The target is a transcriptional regulator from Candidatus Marinimicrobia, possibly a single domain of it.

Target sequence: MKQPRLHPEILTVLSNYSNRTELEDFLLDLLTPNEIVEIGNRWELIKLLVDGVPQRVIAKQLGISLGKISRGARELKYGHDGFKKALQFILTQSKTNPA

Starting nanobody binder, numbered sequentially along the chain: DVQLVESGGGLVQAGGSLRLSCAASGFTFGDYHMYWGRQAPGKGREWVSGIDKNILLTAYASSVKGRFTISRDNAKNTLYLQMNNLKPEDTALYYCVKVTSPGISMFRVTESDLYWGQGTQVTVSS

In silico complex, binder last:
């Protein structure tokens, strides 16, 4: 079974935002409340994985299943490098904020 | 008795390469996120690169991305920085940097969370 791909028009729209409020408005319309929570949890678990927090501790801290954490770990190591590039951006941004 | 001993610096012409090493002792090296920092003459300290304790993520300042490669050998308690295509603006004292506690997140670290080594001088001539 093929892995699903994002609709090309959605990629075009996402990559064209320069205003965070407009981007958030679009995502709030596009995603259900449960999906919004899941995206946030997935981002946090990826950071905790890089920090070396044991998976069972992540599960307790975030209230999510070990299966979701294990999937996140596989995507971090073997995915499309999207998480690594995003984490590198966030890490670089936190280190280059002098004020 | 934590020690971070940097080596491998020196004088090199622009376009050249150097490999820095940091020998770590006095703590369990594999439990800590590690960084390279530098301080150019007349400037403040600057983050250069970082690597997590499990080697899942490496990250670089934009000025060195694509030219520098951070790595670590947890079995040898050693941190490395391979520096290629060096430029005069890379001239600086280069420091091995350790978080002070293994529980500190590399995404929320502050200056008080860092222990800096003695440094090794890198001088890039035109």
């Amino acid at each position: 079974m093929k892995q699903p791909r994002l609709h090309p028009e959605i990629l075009t729209v996402l990559s064209n935002y320069s205003n965070r409020t407009e981007l958030e408005d679009f995502l709030l319309d596009l995603l259900t409340p449960n999906e919004i929570v899941e995206i946030g949890n997935r981002w946090e678990l990826i950071k905790l994985l890089v920090d070396g927090v044991p998976q069972r501790v992540i599960a307790k801290q975030l209230g999510i299943s070990l299966g979701k954490i294990s999937r996140g770990a596989r995507e971090l190591k073997y995915g499309h490098d999207g998480f690594k590039k995003a984490l590198q951006f966030i890490l670089t941004q936190s280190k280059t904020n002098p004020a | 008795d934590v020690q971070l001993v940097e080596s491998g610096g020196g004088l090199v012409q622009a376009g050249g390469s150097l490999r820095l090493s940091c020998a770590a002792s006095g703590f369990t090296f594999g439990d800590y996120h590690m960084y390279w920092g530098r301080q150019a003459p007349g400037k403040g300290r600057e983050w250069v690169s970082g690597i997590d304790k499990n080697i899942l993520l490496t990250a670089y300042a934009s000025s060195v991305k694509g030219r520098f490669t951070i790595s670590r050998d947890n079995a040898k308690n050693t941190l490395y920085l391979q520096m290629n295509n060096l430029k005069p603006e890379d001239t600086a004292l280069y420091y091995c940097v350790k978080v002070t506690s293994p529980g500190i997140s590399m995404f929320r670290v502050t200056e008080s969370d860092l222990y800096w080594g003695q440094g090794t001088q890198v001088t890039v001539s035109s």

All structures and binding effects described here are computed, not measured.

## Round 1: T58P

What does proline do in place of the binder's Thr58, in CDR2?

Result: With T58P, predicted binding is essentially unchanged, and the starting design remains the template, the best design so far. Both residues hydrogen-bond to target Gln88 through their backbone, which may be why the side chain matters little.

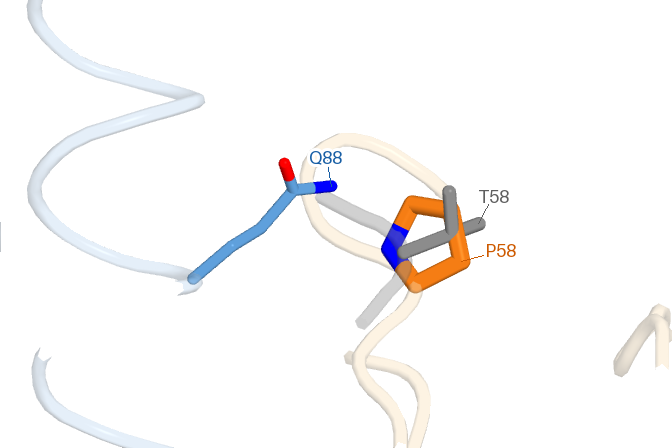
T58P beside target Gln88, with the old side chain in gray, the new one in orange and target residues in blue. Here and below, any dashes link polar atoms that lie close in one sampled model; only those that persist from model to model count as bonds in the text.

## Round 2: L57I + T58E

How does the binder fare with isoleucine and glutamate side by side in CDR2?

Result: L57I + T58E leaves predicted affinity about level, so the template stays. Like the leucine it replaces, Ile57 lies against target Val50, Lys84 and Leu87, though it loses Gln88. Glu58 preserves the backbone bond to Gln88, again suggesting a tolerant position.

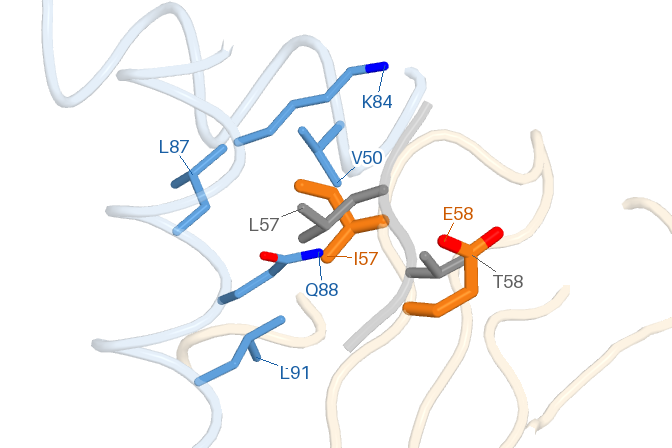
L57I + T58E with target Val50, Lys84, Leu87, Gln88 and Leu91.

## Round 3: H33K + M106H

What follows from lysine at position 33 in CDR1 and histidine at 106 in CDR3?

Result: H33K + M106H is a poorer predicted binder and is dropped. The binder's His33 hydrogen-bonds to target Asp51, whereas Lys33 only rests against it, despite their opposite charges. Binder Lys53 also loses its bond to Asp51's backbone. His106 keeps methionine's backbone bond to Asp51 and adds target Leu91 and Lys95. Weaker bonding around Asp51 may be the cost, though neither swap is tested alone.

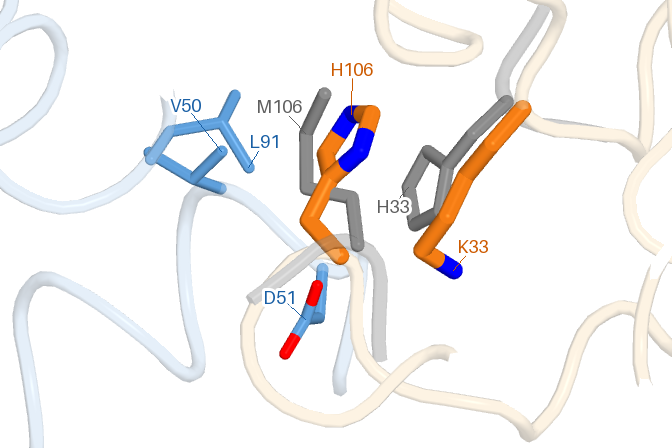
H33K + M106H with target Val50, Asp51 and Leu91.

## Round 4: F107Y + V109S

What happens when CDR3 gains hydroxyl groups at positions 107 and 109?

Result: Predicted binding is about the same with F107Y + V109S, and the template is retained. Tyr107 covers the same target residues as phenylalanine: Lys47, Val50, Asp51, Leu87 and Leu91. The shared aromatic ring probably suits this partly hydrophobic patch. Ser109 only grazes target Lys95, which valine lies against, with no evident net cost.

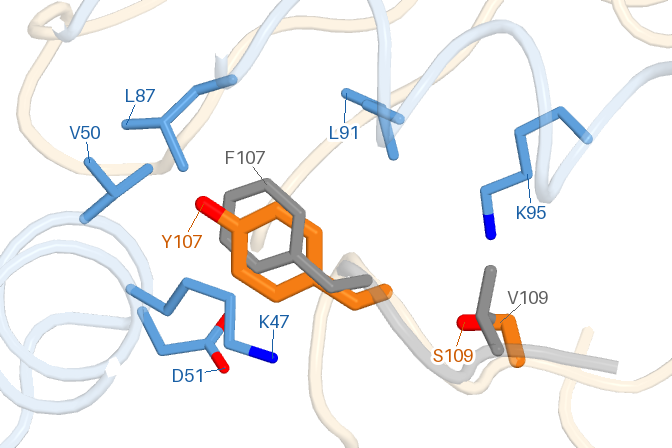
F107Y + V109S with target Lys47, Val50, Asp51, Leu87, Leu91 and Lys95.

## Round 5: D52E

What comes of lengthening the binder's Asp52, in CDR2, to glutamate?

Result: D52E is expected to be a much weaker binder and is discarded. Aspartate sits against target Val50, but the glutamate variant yields no reliable bound structure to inspect. A longer charged side chain may be hard to accommodate beside that hydrophobic residue.

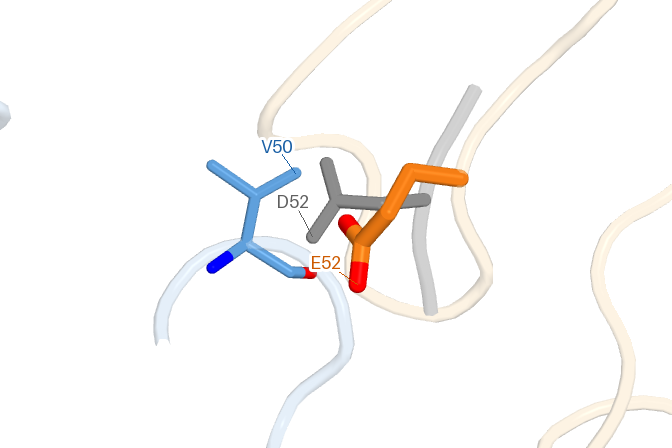
D52E near target Val50.

## Round 6: D52T + L114V

How do threonine at position 52 in CDR2 and valine at 114 in CDR3 affect the binder?

Result: The modelled interface improves, and D52T + L114V becomes the template. Thr52 stays against target Val50, while binder Leu56 now joins it there and Asn54 hydrogen-bonds to the backbone of target Leu49. Some contacts go, including the bond from binder Lys53 to target Asp51. Position 114 has no consistent contact before or after. A small, uncharged residue plausibly lets CDR2 settle around Val50, but the credit belongs to the pair.

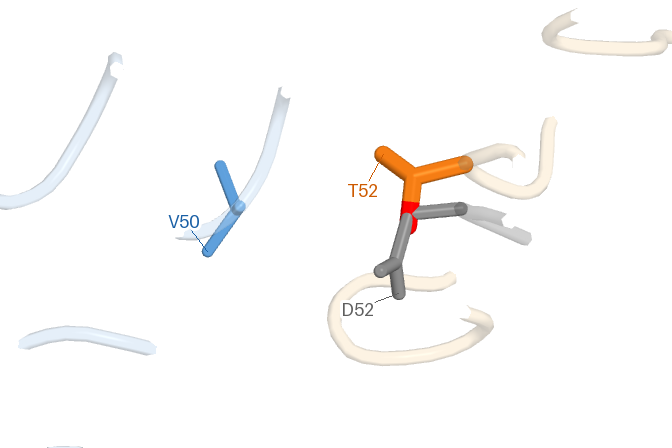
D52T beside target Val50.

## Round 7: L57I

What does isoleucine at CDR2 position 57 do on its own in this template?

Result: Predicted affinity decreases with L57I, so leucine stays. Ile57 keeps target Val50 and Leu87 and adds Lys84, but its binder neighbour Leu56 loses Val50. Isoleucine branches closer to the backbone and may disturb the rearranged loop. That would fit round 2, where it is tolerated before Leu56 makes this contact.

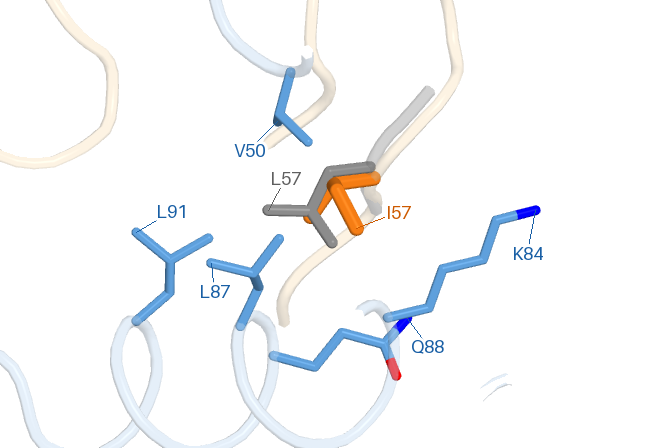
L57I with target Val50, Lys84, Leu87, Gln88 and Leu91.

## Round 8: K53T + T110V

How does the binder respond to threonine at 53 in CDR2 and valine at 110 in CDR3?

Result: K53T + T110V reduces predicted binding and is set aside. The binder's Lys53 lies against target Gly52, whereas the shorter threonine only brushes Asp51 and Gly52. Neither residue at 110 holds a consistent contact. Lost reach at 53 is a plausible cause, though the pair does not isolate it.

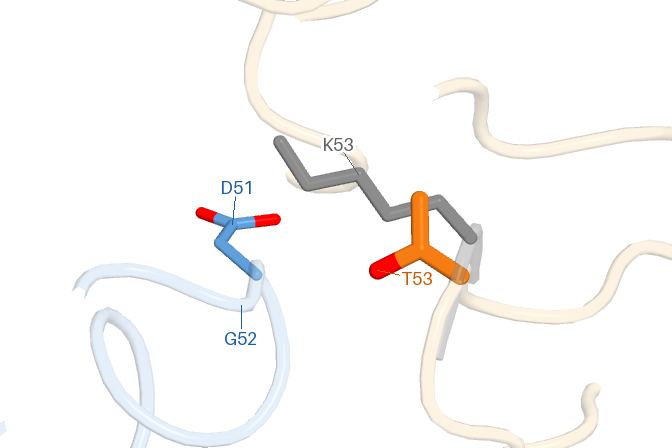
K53T near target Asp51 and Gly52.

## Round 9: N54T + V109E

What is the effect of threonine at 54 in CDR2 together with glutamate at 109 in CDR3?

Result: The modelled interface deteriorates with N54T + V109E, and the template stands. Binder Asn54 hydrogen-bonds to the backbones of target Leu49 and Val50, but threonine reaches only Val50. Glu109 trades valine's backbone bond to target Lys95 for a salt bridge with it. Exposed salt bridges often gain little because water competes for both charges, and either swap could be responsible.

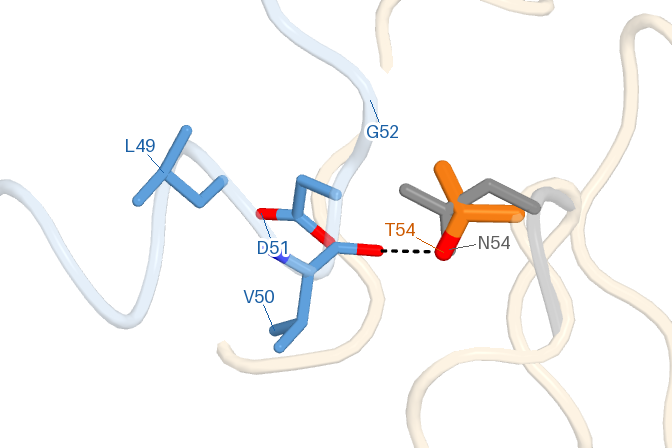
N54T with target Leu49, Val50, Asp51 and Gly52.

## Round 10: S105R + V109L

What do larger side chains do at CDR3 positions 105 and 109?

Result: S105R + V109L is a far poorer predicted binder and is not kept. Ser105 hydrogen-bonds to target Asp51. Arginine forms a salt bridge there and touches target Leu48, but also brings its positive charge close to target Lys47. Leu109 loses the backbone bond to target Lys95 and hardly reaches it. Both repulsion and the lost bond may contribute.

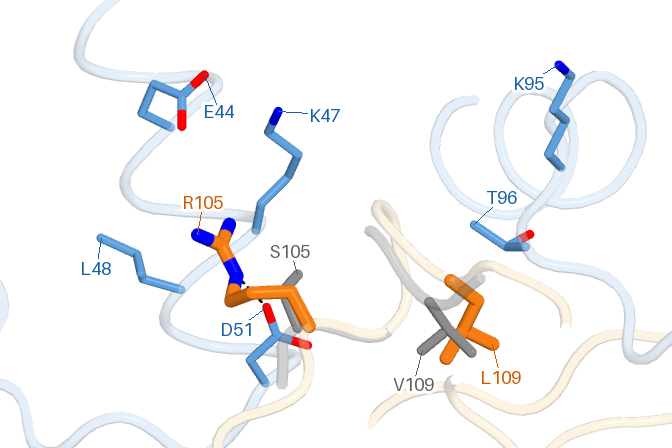
S105R + V109L with target Glu44, Lys47, Leu48, Asp51, Lys95 and Thr96.

## Round 11: K53Q

What happens when glutamine replaces the binder's Lys53 in CDR2?

Result: K53Q is expected to be a weaker binder, so lysine is retained. Like threonine in round 8, glutamine only skims target Asp51 and Gly52, giving up lysine's closer fit against Gly52. Both replacements are shorter and neutral, suggesting that length, positive charge near Asp51, or both are useful.

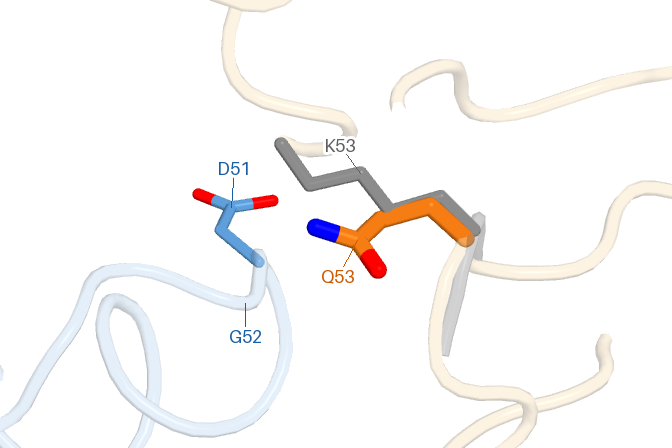
K53Q near target Asp51 and Gly52.

## Round 12: I104K

What does lysine do in place of the binder's Ile104 in CDR3?

Result: Predicted affinity increases, and I104K joins the template. Neither residue makes lasting contact with the target. Elsewhere, binder Tyr35 gains target Pro98, and binder Trp47 moves from target Lys95 to Asn97 and Pro98. The same shift accompanies a setback in round 7, so these contacts do not explain the gain. Lysine may simply suit a position away from the interface better than a hydrophobic residue does.

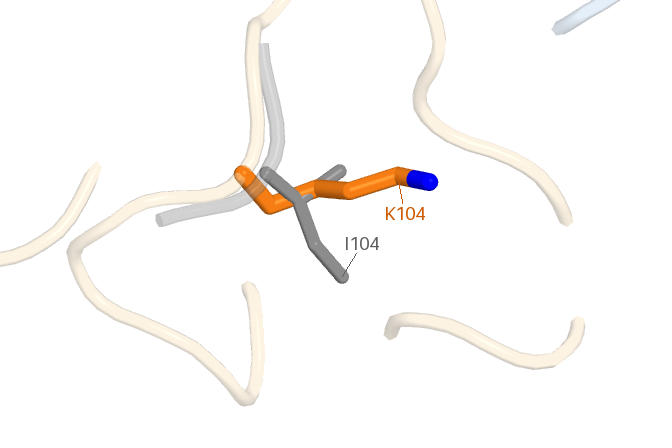
I104K, with no target residue close enough to be drawn.

## Round 13: F107N

How does the binder fare with asparagine for Phe107 in CDR3?

Result: Predicted binding is sharply reduced by F107N, and phenylalanine stays. Its ring spans target Lys47, Val50, Asp51, Leu87 and Leu91, whereas the asparagine variant cannot be placed on the target with confidence. Since tyrosine is tolerated in round 4, the site probably needs a broad ring surface that a small polar amide cannot supply.

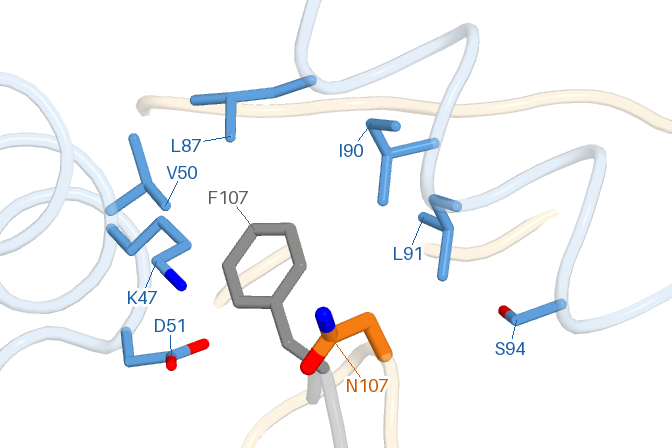
F107N with target Lys47, Val50, Asp51, Leu87, Ile90, Leu91 and Ser94.

## Round 14: R108K

What follows from exchanging the binder's Arg108, in CDR3, for lysine?

Result: R108K is neither a better nor a poorer predicted binder, and the template is unchanged. Arginine has no consistent target contact, and lysine only grazes target Thr96. Keeping the charge at a peripheral position apparently alters little.

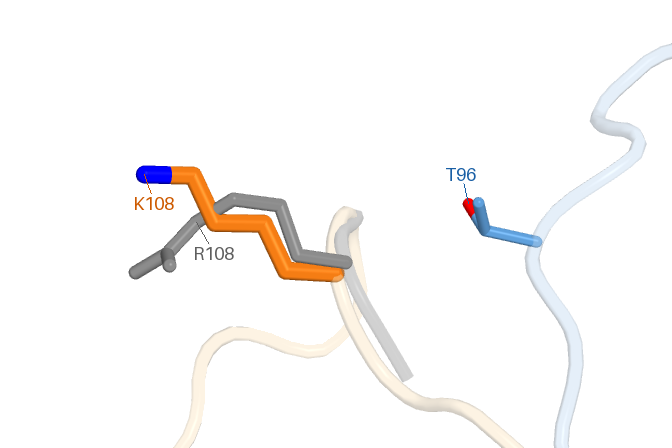
R108K near target Thr96.

## Round 15: G30S

What is the effect of serine for the binder's Gly30 in CDR1?

Result: Predicted affinity holds roughly steady with G30S, which is not carried forward. Neither residue engages the target consistently. Binder Glu111 picks up a contact with target Ala99, without apparent benefit.

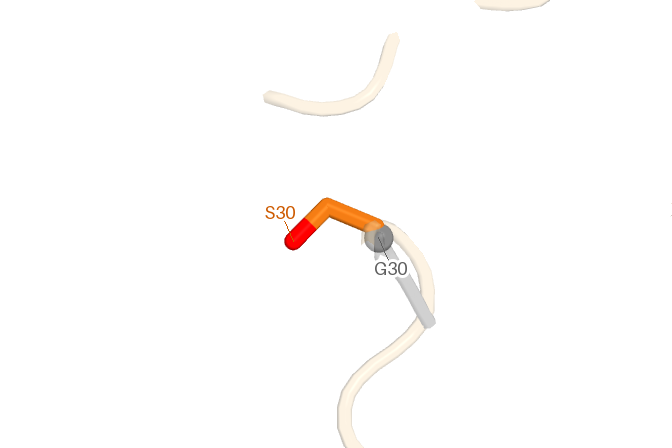
G30S, with no target residue near enough to be shown.

## Round 16: L57I + A59V

How do isoleucine at 57 and valine at 59 act together in CDR2?

Result: The modelled interface deteriorates greatly with L57I + A59V, so both are dropped. Ile57 exchanges target Leu91 for Lys84, while Val59 adds target Gln88 to alanine's contact with Leu91. Binder Thr52 loses its bond to target Val50's backbone, Leu56 leaves Val50, and Tyr60 loses its backbone bond to target Thr92. The larger setback than in round 7 hints that valine crowds the loop, although the templates differ.

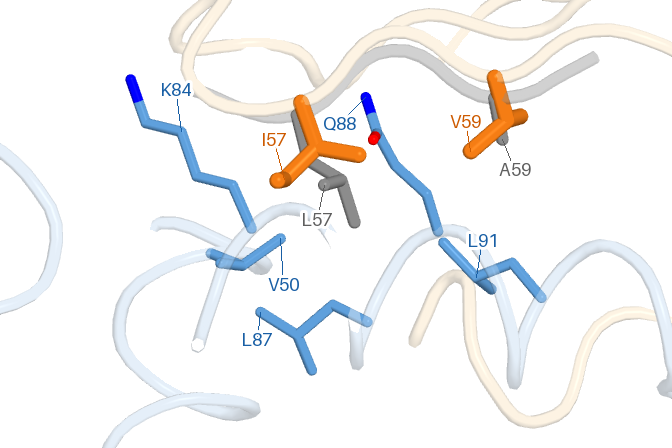
L57I + A59V with target Val50, Lys84, Leu87, Gln88 and Leu91.

## Round 17: V109I

What comes of enlarging the binder's Val109, in CDR3, to isoleucine?

Result: V109I is a poorer predicted binder, and valine stays. In this template, Val109 bonds backbone to backbone with target Asn97 and rests on Pro98. Ile109 bonds to target Lys95 instead. Binder Glu111 also loses its backbone bond to Asn97, and Tyr35 and Val114 lose Pro98. The extra bulk may displace the target's tail.

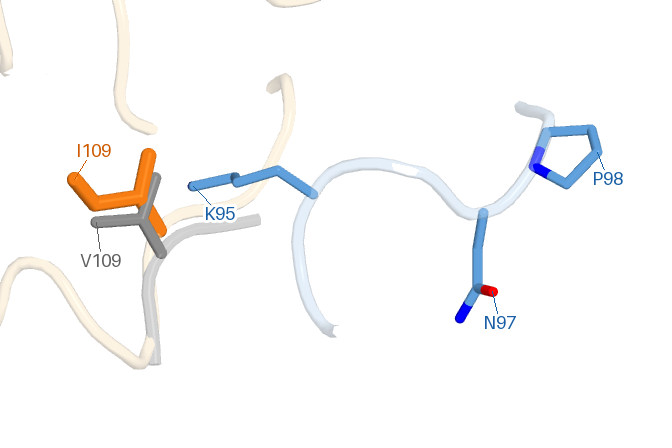
V109I with target Lys95, Asn97 and Pro98.

## The final design

The best design carries D52T + I104K + L114V. It is expected to be a much stronger binder than the starting design, and its modelled interface is moderately confident.

Final sequence: DVQLVESGGGLVQAGGSLRLSCAASGFTFGDYHMYWGRQAPGKGREWVSGITKNILLTAYASSVKGRFTISRDNAKNTLYLQMNNLKPEDTALYYCVKVTSPGKSMFRVTESDVYWGQGTQVTVSS

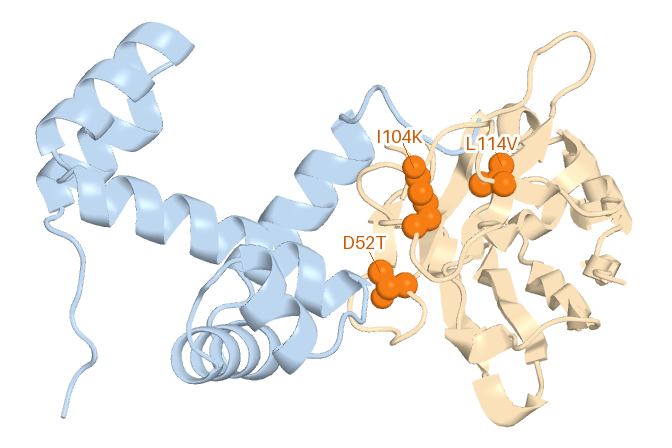
The final complex, with the target in pale blue, the binder in pale orange and side chains that differ from the start as orange spheres.

The predictions favor an aromatic ring at binder position 107, covering target Val50, Leu87 and Leu91, with leucine at 57 and a small alanine at 59 alongside. Around target residues 49 to 52, they favor compact, neutral Thr52, long Lys53 and hydrogen-bonding Asn54 in the binder, with His33 and Ser105 bonding to target Asp51.

Binder positions 58 and 60 hold target Gln88 and Thr92 through the backbone, and 58 accepts varied side chains. Val109 suits the target's tail at Asn97 and Pro98, while Lys104 is favored without a direct contact.

The predictions argue against glutamate at binder position 52, shorter neutral residues at 53, isoleucine at 57 in the later templates, a small polar residue at 107 and extra bulk at 109. Paired swaps also suggest, less firmly, avoiding a larger residue at 59 and positive charge near target Lys47.